# Notebook: an antibody Fv against an archaeal lipoate–protein ligase

The most distinctive residue of this site was an aspartate in a loop, set between alanine-rich helices and a strand with an aromatic side chain. The target was lipoate–protein ligase from Archaea, possibly one domain of it. The binder was an antibody Fv with a heavy chain (HC) and a light chain (LC). All structures and outcomes here were computed, each outcome being read from how favorably a structure-prediction model judged the interface; nothing was measured, and whether any design really binds is unknown.

Target sequence: MTRSGSVKVPDGKLVEVTLTGDERIESARVTGDFFLEPPEARAELEAALEGKPLDVDREALVEAIEAVDAQFIGFDADHLAEATMEAIA

Starting binder, HC then LC: VH: QVQLQQSGPELVRPGVSVKISCKGSGYTFTIGSMHWVKQSHAKSLEWIGVFYPFTGTTNYNQKFKGRATMTVDKSSSTAYMELARLTSEDSAIYYCARVVVFSPGRRGLVYWGQGTSVTVSS VL: DIVLTQSPASLAVSLGQRATISCRASESVSLFGFNFMNWFQQKPGQPPKLLISAASHRLSGVPARFIGSGSGTDFSLNIHPVEEDDTAMYFCQQNVDGTFTFGGGTKLEIK

Folding the sequences together gives this model.
């Protein structure tokens, strides 16, 4: 079952999350018109979301995203966490 | 909570190598980066390099390239930094540290190990 | 390779007064409209503690009397009013590219 959520950042970029899983996020895909430096960090952001329980709280998501050592351009960890929470809901 | 626990003090002779460990807990070890920083007797801080466990890639300060080797053991959530051909100038405290990215442009070394003292004496 | 020059190397400031520490970068540390300059405090026997990121953004729990400012190549840390607990080493640090470099450090003592 595929779930999705998105956030349009004010004066920023679109951040979209597509995920699957029943009790836990089994796979996650992060898309949008933002930039990452280095660009390989997209896969790492996806990996940071994977394995989280579907009842994860927002602060746990923010902490996991903030651990990815990359430059997020056009969004921040709070925006990605919000899109993820929308996808789970 | 994120914790970085380093190995204990080392007293070594010139010309040998030392290998320092840094065990991470309270986070997913394969996510993010592990940095190594030297602090000499003059209190100056020098970045040694970074290891990214997710990709296995590294970036070294040129000053240490060829003498410093960073590795990880994912199964034990432990990072290592080995420094070869030691001289008295390598006597220092060595730290492992992790970056947190708060928002665009706001990132920094937030979590630090307690430090490992290395003394090189003849 | 970006060199950070801190000044002064040390200073002694009376309790309640202002301490000003400057950091000059050999190249701009601005990218994407952000300043990639951090400030650390280090007390004896402890690892460095990140106080300020992106030139001026205090981390949670850092007192408002710590004010970072600057852009491009010229940055400063102001501490006002200084308190006895502020006796420490202070370092600037850039992370604008794939490398990290630190300033030479400033020792602050409270008279």
């Amino acid at each position: 079952m595929t779930r999705s959520g998105s956030v349009k950042v004010p004066d920023g970029k679109l951040v979209e999350v597509t995920l699957t899983g029943d009790e836990r996020i089994e796979s996650a895909r992060v898309t949008g018109d933002f930039f990452l430096e280095p660009p390989e960090a997209r896969a790492e952001l996806e990996a940071a979301l994977e394995g989280k329980p579907l009842d994860v709280d927002r602060e746990a998501l923010v902490e996991a995203i903030e651990a990815v050592d990359a430059q997020f351009i056009g969004f921040d960890a709070d925006h990605l966490a919000e899109a993820t929470m929308e996808a789970i809901a | 909570q994120v914790q970085l626990q380093q190995s204990g003090p080392e007293l070594v002779r010139p010309g040998v190598s030392v290998k320092i460990s840094c065990k991470g807990s309270g986070y997913t070890f394969t996510i993010g980066s592990m940095h190594w920083v030297k602090q000499s007797h003059a209190k100056s801080l020098e970045w040694i390099g970074v290891f990214y466990p997710f990709t296995g890639t590294t970036n070294y300060n040129q000053k240490f390239k060829g003498r410093a080797t960073m590795t990880v053991d994912k199964s034990s959530s432990t990072a290592y930094m080995e420094l070869a051909r030691l001289t008295s100038e390598d006597s220092a405290i060595y730290y492992c540290a992790r970056v947190v990215v708060f928002s665009p442009g706001r990132r920094g070394l937030v979590y630090w190990g307690q430090g490992t003292s290395v003394t090189v004496s003849s | 390779d970006i060199v950070l020059t801190q000044s002064p190397a040390s200073l002694a400031v009376s309790l309640g007064q202002r301490a000003t520490i400057s950091c000059r970068a050999s190249e701009s540390v601005s990218l994407f409209g952000f300043n990639f300059m951090n400030w650390f405090q280090q007390k004896p026997g402890q690892p460095p503690k990140l106080l300020i990121s992106a030139a001026s953004h205090r981390l949670s729990g850092v007192p408002a009397r710590f004010i970072g400012s600057g852009s491009g190549t010229d940055f400063s840390l102001n501490i006002h009013p200084v308190e006895e607990d502020d006796t420490a080493m202070y370092f600037c640090q850039q992370n604008v590219d794939g490398t990290f470099t630190f300033g030479g450090g400033t020792k602050l003592e409270i008279k």

Numbering is sequential along each chain. In the starting model, target Asp69 met much of the HC: Arg107 formed a salt bridge with it, Ser33 and His35 hydrogen-bonded to it, and Tyr52, Val99 and Val101 packed against it. HC Ile31 and Phe54 covered the target's helices, while LC Phe36 lay on Gln71. Each mutant below was built on the current lead, beginning with this design.

## Around the loop aspartate

The first mutant combined HC replacements S33D, V99K and F102K. Ser33 hydrogen-bonded to target Asp69, Val99 packed on it, and Phe102 made only marginal contact with Glu66 and Asp76. Binding was evaluated for S33D, V99K and F102K together, which were predicted to hurt binding badly. The model settled on no reliable pose, so no new contacts could be read. Asp33 probably placed a second negative charge near Asp69, but the three effects could not be separated.

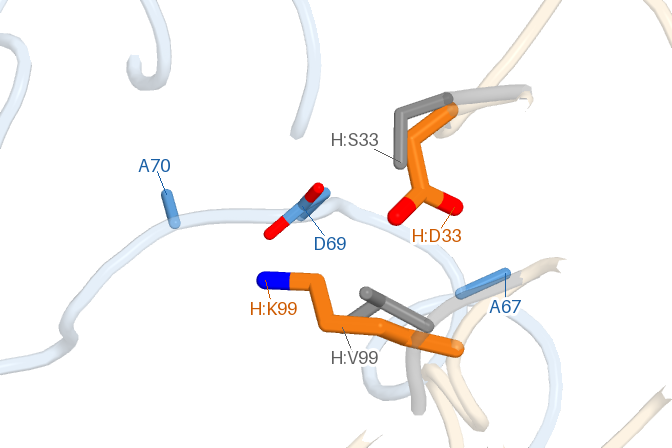
HC replacements V99K and S33D near target Ala67, Asp69 and Ala70, with the old side chains gray, the new ones orange and the target's residues blue. The close-ups each come from a single predicted structure, whose polar contacts are dashed; only those that persist from model to model count as bonds in the text.

The next mutant carried HC R107M alone, replacing the arginine that formed the salt bridge with Asp69. R107M on the binder: predicted binding far down vs. the current lead. The modelled complex lost its definition. Methionine has no charge to offer an aspartate, which is the likely reason.

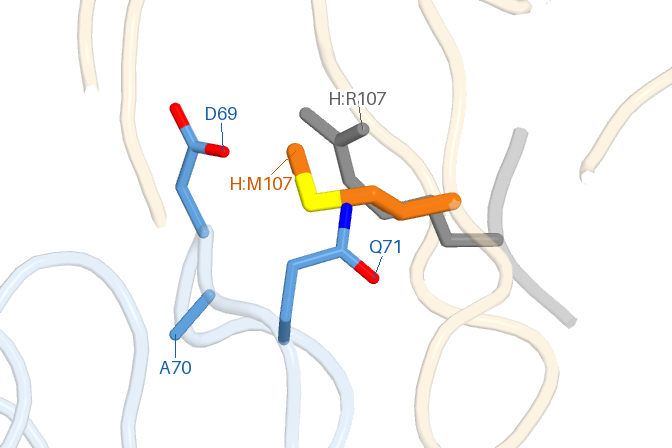
HC replacement R107M near target Asp69, Ala70 and Gln71.

## The alanine-rich helices

HC F54W enlarged an aromatic side chain that packed on target Ala43, Glu44 and Ala47. Binding by the F54W variant was predicted to trail that of the current lead by a wide margin. No dependable placement emerged for Trp54. The bulkier ring may have been too large for the space phenylalanine filled.

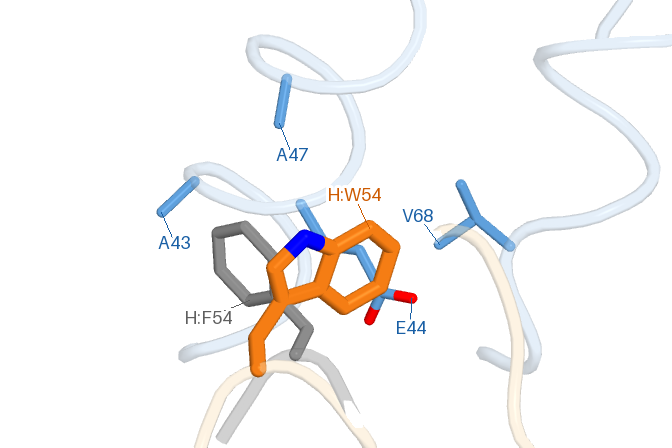
HC replacement F54W, laid onto the earlier pose, near target Ala43, Glu44, Ala47 and Val68.

Three HC replacements came next: F54K, G105S and R107N. Phe54 packed on the helix, Gly105 only grazed Gln71, and Arg107 held its salt bridge with Asp69. Mutation: F54K, G105S, R107N | predicted binding call: greatly weakened relative to the current lead. The interface could not be modelled with confidence. Losing the charge at position 107 probably contributed, as R107M had suggested, though the shares of the other two stayed unknown.

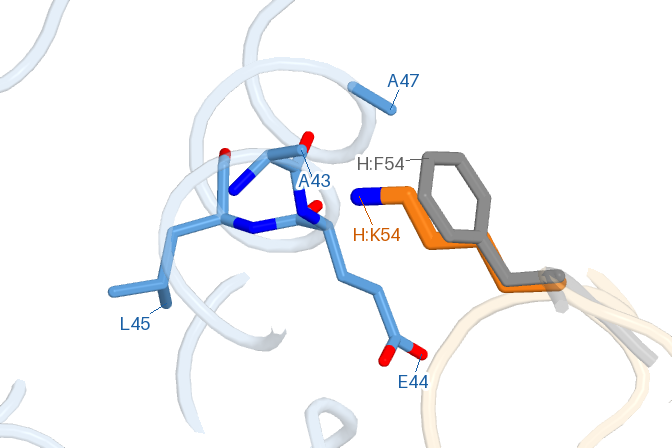
HC replacement F54K, laid onto the earlier pose, near target Ala43, Glu44, Leu45 and Ala47.

## The CDR-H3 tip and the strand

This mutant paired HC F102L with LC F32Y. Phe102 had marginal contact with target Glu66 and Asp76; LC Phe32 had little with Ile73. Incorporating F102L and F32Y was predicted to boost affinity, and both were carried forward. LC Tyr32 now packed on Ile73, HC Arg107 also packed on Gln71, and HC Val101 no longer packed on Asp69. Leu102 still touched Glu66 only lightly. The firmer tyrosine contact may have helped, but the pair was not separated.

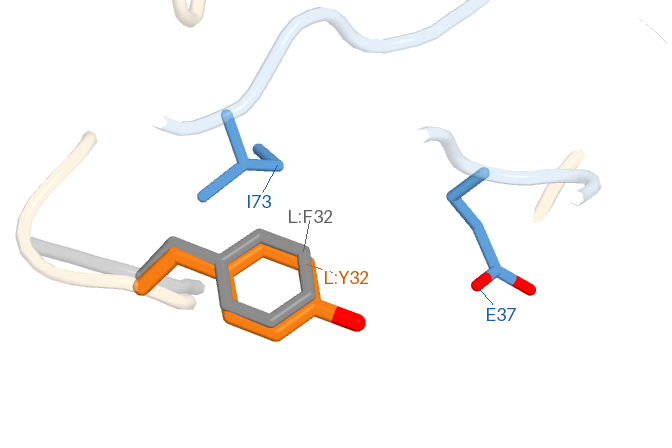
LC replacement F32Y near target Glu37 and Ile73.

HC G105Q put a long side chain where glycine had brushed target Gln71. Binding was evaluated for G105Q, which was predicted to hurt binding severely. The contacts at Gln105 could not be resolved. Added bulk at a position that had none is the plainest explanation.

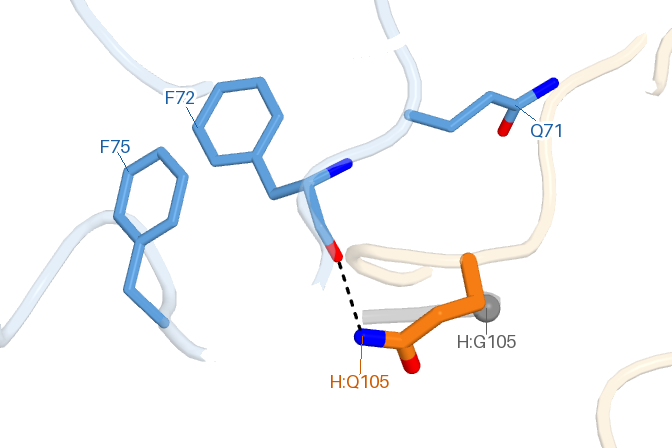
HC replacement G105Q near target Gln71, Phe72 and Phe75.

HC V101F, L102Y and R107P were then introduced together. Val101 shared a backbone-to-backbone hydrogen bond with target Glu66 and packed on Phe72, Leu102 lightly touched Glu66, and Arg107 bridged to Asp69 and packed on Gln71. V101F, L102Y and R107P on the binder: predicted binding far down vs. the current lead. The model gave no trustworthy arrangement. Proline, like methionine and asparagine before it, could not supply the charge at position 107, although the two added aromatics may also have mattered.

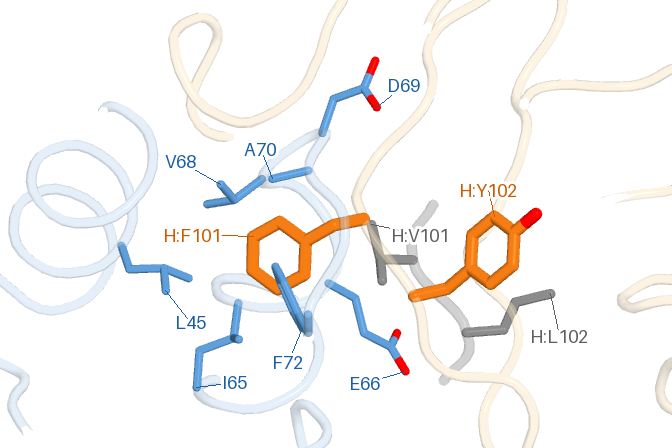
HC replacements V101F and L102Y, laid onto the earlier pose, near target Leu45, Ile65, Glu66, Val68, Asp69, Ala70 and Phe72.

## CDR-H2 between the aspartate and the helix

HC Y52F and F54V changed neighboring side chains: Tyr52 packed on target Asp69, and Phe54 on Ala43, Glu44 and Ala47. Binding by the Y52F and F54V variant was predicted to trail that of the current lead by a long way. No clear pose was recovered. Valine offers less surface than phenylalanine, a possible cause, but the two changes were confounded.

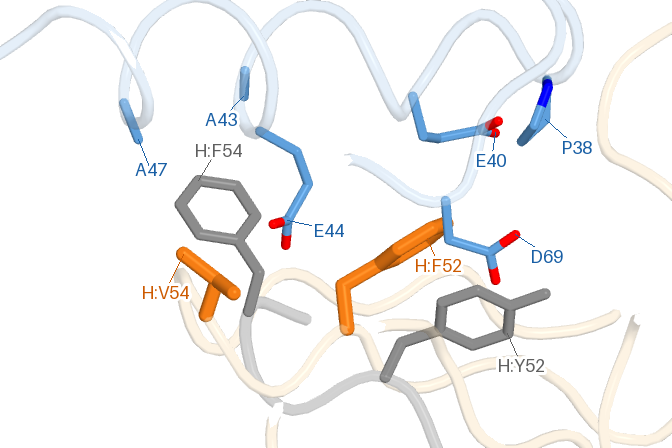
HC replacements F54V and Y52F near target Pro38, Glu40, Ala43, Glu44, Ala47 and Asp69.

HC Y52F returned with LC N95T; Asn95 had no steady target contact. Mutation: Y52F, N95T | predicted binding call: much weakened relative to the current lead. The pose shifted. Phe52 left Asp69 for Glu40 and Glu44, Thr95 grazed Gln71, and HC Thr55 gained contacts with Ala43 and Glu44, while HC Ile31 lost Ala47, Ala48 and Val68. The nonpolar ring now faced two acids, a likely poor match.

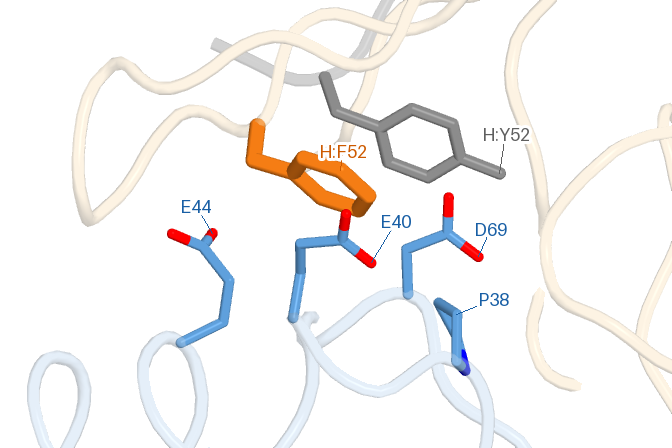
HC replacement Y52F near target Pro38, Glu40, Glu44 and Asp69.

HC Y52F was next joined by LC F36L, at a position where phenylalanine packed on target Gln71. Incorporating Y52F and F36L was predicted to reduce affinity, though less drastically than the previous pair. Leu36 stayed on Gln71, but the pose shifted again: Phe52 packed on Glu40 and Glu44, and HC Ile31 lost the same three helix and loop contacts. The shared Y52F was a plausible source of the loss.

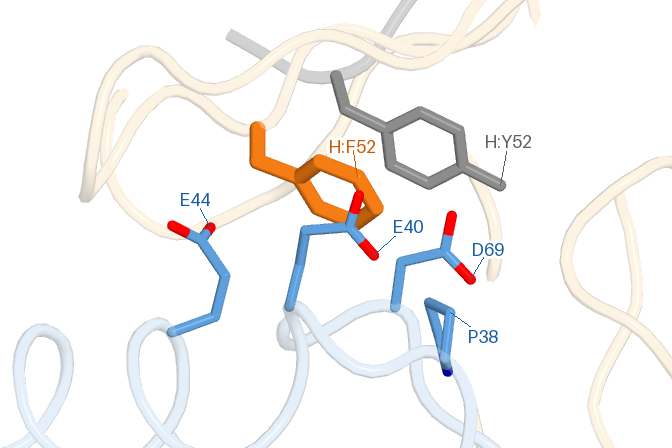
HC replacement Y52F, from the mutant that also carried LC F36L, near target Pro38, Glu40, Glu44 and Asp69.

HC F54V and V101N altered the helix contact and the CDR-H3 strand pairing. Phe54 packed on target Ala43, Glu44 and Ala47; Val101 paired with Glu66 through its backbone and packed on Phe72. Binding was evaluated for F54V and V101N, which were predicted to hurt binding heavily. Val54 lost Ala43, and HC Ile31 lost Val68. Asn101 kept the backbone pairing and its side chain hydrogen-bonded to the backbone of Val68 and Ala70. Those gains evidently did not compensate, perhaps because valine covered less of the helix.

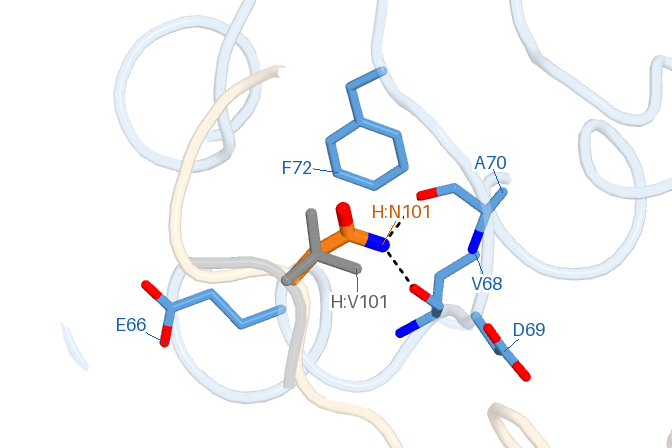
HC replacement V101N near target Glu66, Val68, Asp69, Ala70 and Phe72.

HC F54A and V100K followed, replacing the helix-packing phenylalanine and a valine that packed on target Glu66. F54A and V100K on the binder: predicted binding far down vs. the current lead. Ala54 merely skimmed Glu44, and Lys100 had only slight contact with Glu66 despite their opposite charges. HC Ile31 lost Ala47 and HC Gly32 lost its backbone hydrogen bond to Glu44. Losing the large nonpolar side chain at position 54 probably mattered.

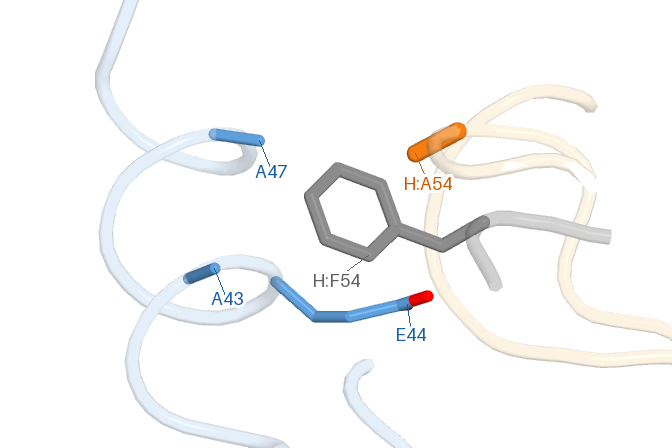
HC replacement F54A near target Ala43, Glu44 and Ala47.

HC Y52F was then tested alone, removing only the hydroxyl of a tyrosine that packed on target Asp69. Binding by the Y52F variant was predicted to trail that of the current lead. Phe52 packed on Glu44 and Asp69, but the pose shifted and HC Ile31 again lost Ala47, Ala48 and Val68. With no partner to blame, the loss of polarity beside acidic residues was the likely reason.

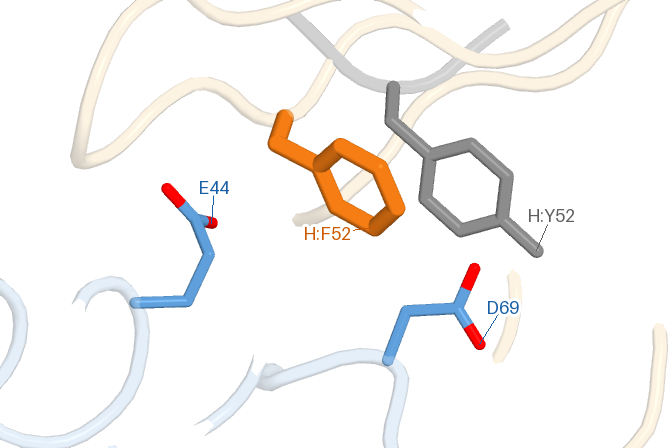
HC replacement Y52F, tested alone, near target Glu44 and Asp69.

## The acidic patch beyond the loop

HC L102R replaced a leucine that had only light contact with target Glu66. Mutation: L102R | predicted binding call: improved relative to the current lead. It was carried forward. Arg102 formed salt bridges with Glu66 and Asp78, packed on Val62, and made a backbone-to-backbone hydrogen bond with Ala77. A positive charge between two acids plausibly explains the gain, which belonged to this replacement alone.

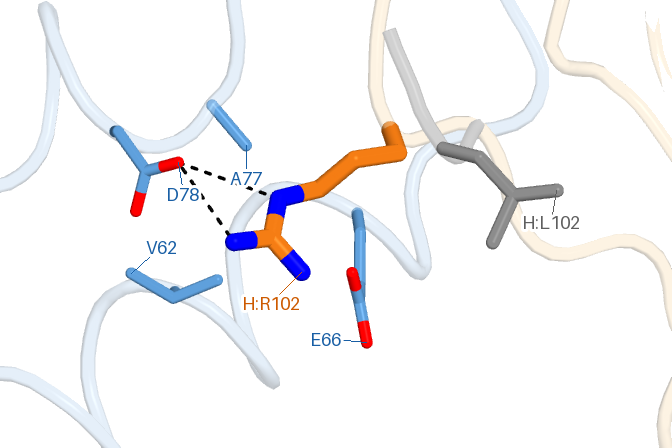
HC replacement L102R near target Val62, Glu66, Ala77 and Asp78.

HC I31A, Y52T and S103L were combined next. Ile31 packed on target Ala47, Ala48, Ala67 and Val68, Tyr52 on Asp69, and Ser103 on Asp76. Incorporating I31A, Y52T and S103L was predicted to reduce affinity sharply. The resulting interface was too uncertain to interpret. Alanine would have covered less nonpolar surface than isoleucine, but no single change could be held responsible.

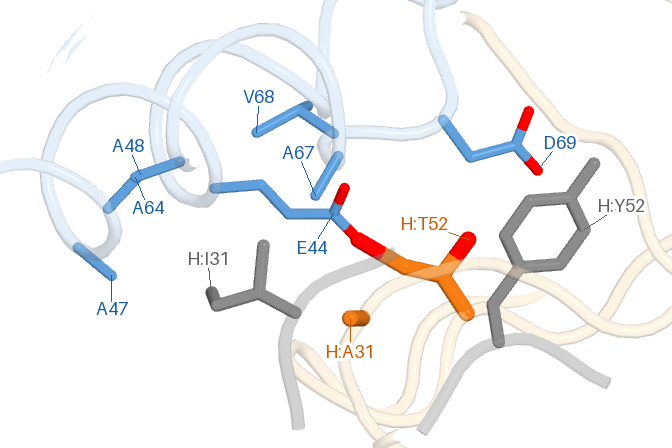
HC replacements I31A and Y52T near target Glu44, Ala47, Ala48, Ala64, Ala67, Val68 and Asp69.

## Polar contacts along helix and strand

This mutant joined HC Y52N and P104Q with LC F36Y. Tyr52 packed on target Asp69, Pro104 on Ile73, and LC Phe36 on Gln71. Binding was evaluated for Y52N, P104Q and F36Y, which were predicted to help binding; all three were carried forward. Asn52 hydrogen-bonded to Glu44, Gln104 gained a backbone-to-backbone hydrogen bond with Phe72 while staying on Ile73, and LC Tyr36 remained on Gln71. HC Val101 lost its packing on Asp69 and Ala70, and HC Ile31 lost Val68. The added polar contacts may have outweighed those losses, with credit shared.

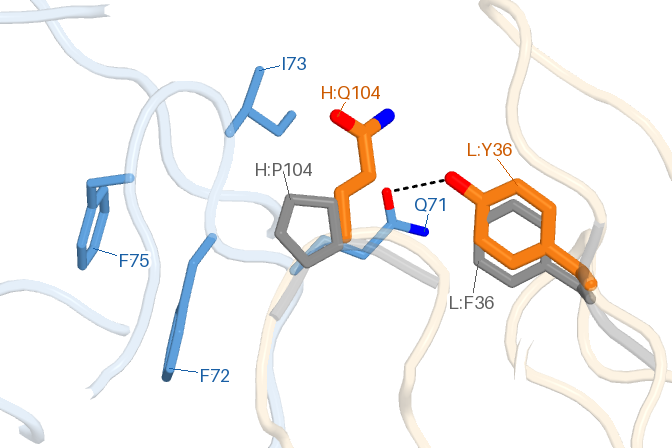
HC replacement P104Q and LC replacement F36Y near target Gln71, Phe72, Ile73 and Phe75.

HC S33G, P53T and S103G trimmed two serines and changed a proline that had no steady target contact. Ser33 packed on target Asp69 and Ser103 on Asp76. S33G, P53T and S103G on the binder: predicted binding flat vs. the current lead, so none was carried forward. Both glycines kept only faint contact. HC Ile31 gained Glu44 and Val68, but Asn52 lost its hydrogen bond to Glu44 and Gln104 its backbone pairing with Phe72. Gains and losses may have roughly balanced.

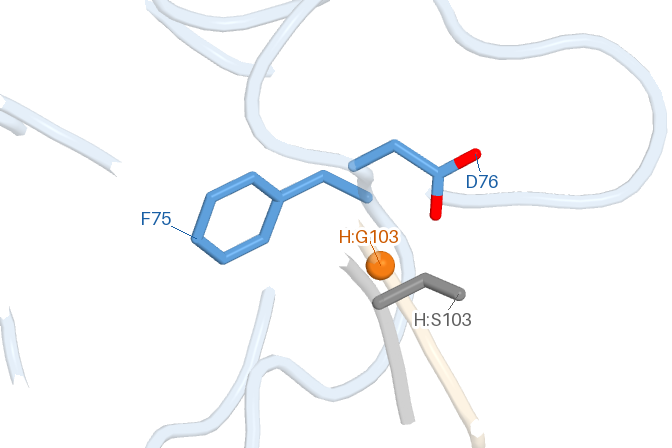
HC replacement S103G near target Phe75 and Asp76.

## The CDR-H1 turn

HC T30N and G32R altered the turn over the helix. Thr30 lightly touched target Glu44, and Gly32 made a backbone hydrogen bond to it. Binding by the T30N and G32R variant was predicted to trail that of the current lead very substantially. Arg32 packed on Ala67, Asn30 held no steady contact, and the pose shifted. HC Ile31 lost Ala47 and Ala48, and Arg102 lost its backbone bond with Ala77. The bulk of arginine in place of glycine may have displaced the loop.

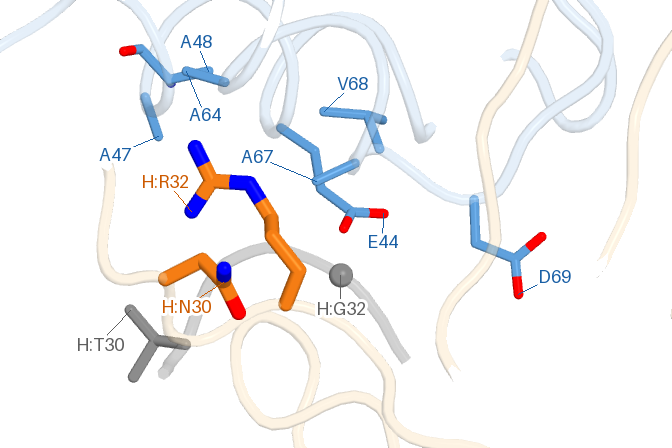
HC replacements G32R and T30N near target Glu44, Ala47, Ala48, Ala64, Ala67, Val68 and Asp69.

The overall best was therefore the mutant that introduced Y52N, P104Q and LC F36Y, on top of L102R and LC F32Y. It was predicted to be far better than the starting design.

Final binder, HC then LC: VH: QVQLQQSGPELVRPGVSVKISCKGSGYTFTIGSMHWVKQSHAKSLEWIGVFNPFTGTTNYNQKFKGRATMTVDKSSSTAYMELARLTSEDSAIYYCARVVVRSQGRRGLVYWGQGTSVTVSS VL: DIVLTQSPASLAVSLGQRATISCRASESVSLYGFNYMNWFQQKPGQPPKLLISAASHRLSGVPARFIGSGSGTDFSLNIHPVEEDDTAMYFCQQNVDGTFTFGGGTKLEIK

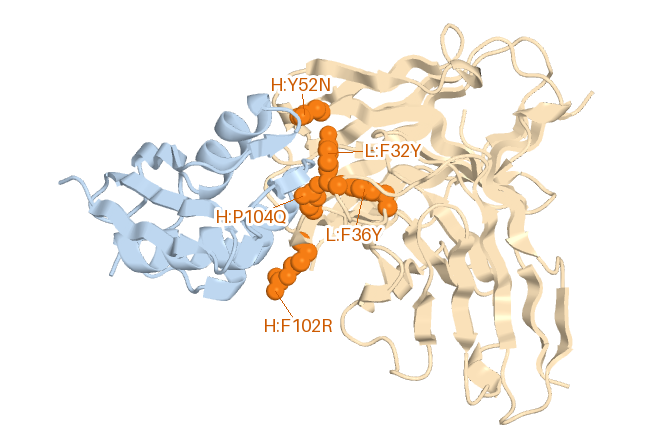
The whole final complex, with the target pale blue, the binder pale orange and the side chains that differ from the start shown as orange spheres.

## What this target wants from a binder

The predictions favored a positive charge facing target Asp69. HC Arg107 supplied it, and every mutant without it fell far behind, including R107M alone. They also favored arginine at HC 102, between Glu66 and Asp78, the clearest gain from a single replacement.

Over the helix, HC 54 favored phenylalanine: tryptophan alone was much worse, and lysine, valine and alanine all appeared in much weaker combinations. HC Ile31 belonged to the same nonpolar contact, though alanine there was tested only in company. HC 52 favored a polar group near the acids. Phenylalanine was worse even alone, while asparagine arrived in a better trio; threonine's failure came in a mixed mutant.

HC Gly105 was best left small, since glutamine alone was very costly. Gly32 may need the same care, though arginine there was tried only alongside T30N. Ser33 and Ser103 seemed to tolerate trimming to glycine, at least together with P53T. Along the strand, HC Gln104 and LC Tyr36 suited Phe72, Ile73 and Gln71, but their separate worth remained untested. The main things to avoid were an uncharged residue at HC 107, a purely nonpolar ring at HC 52, and extra bulk at HC 54 or 105.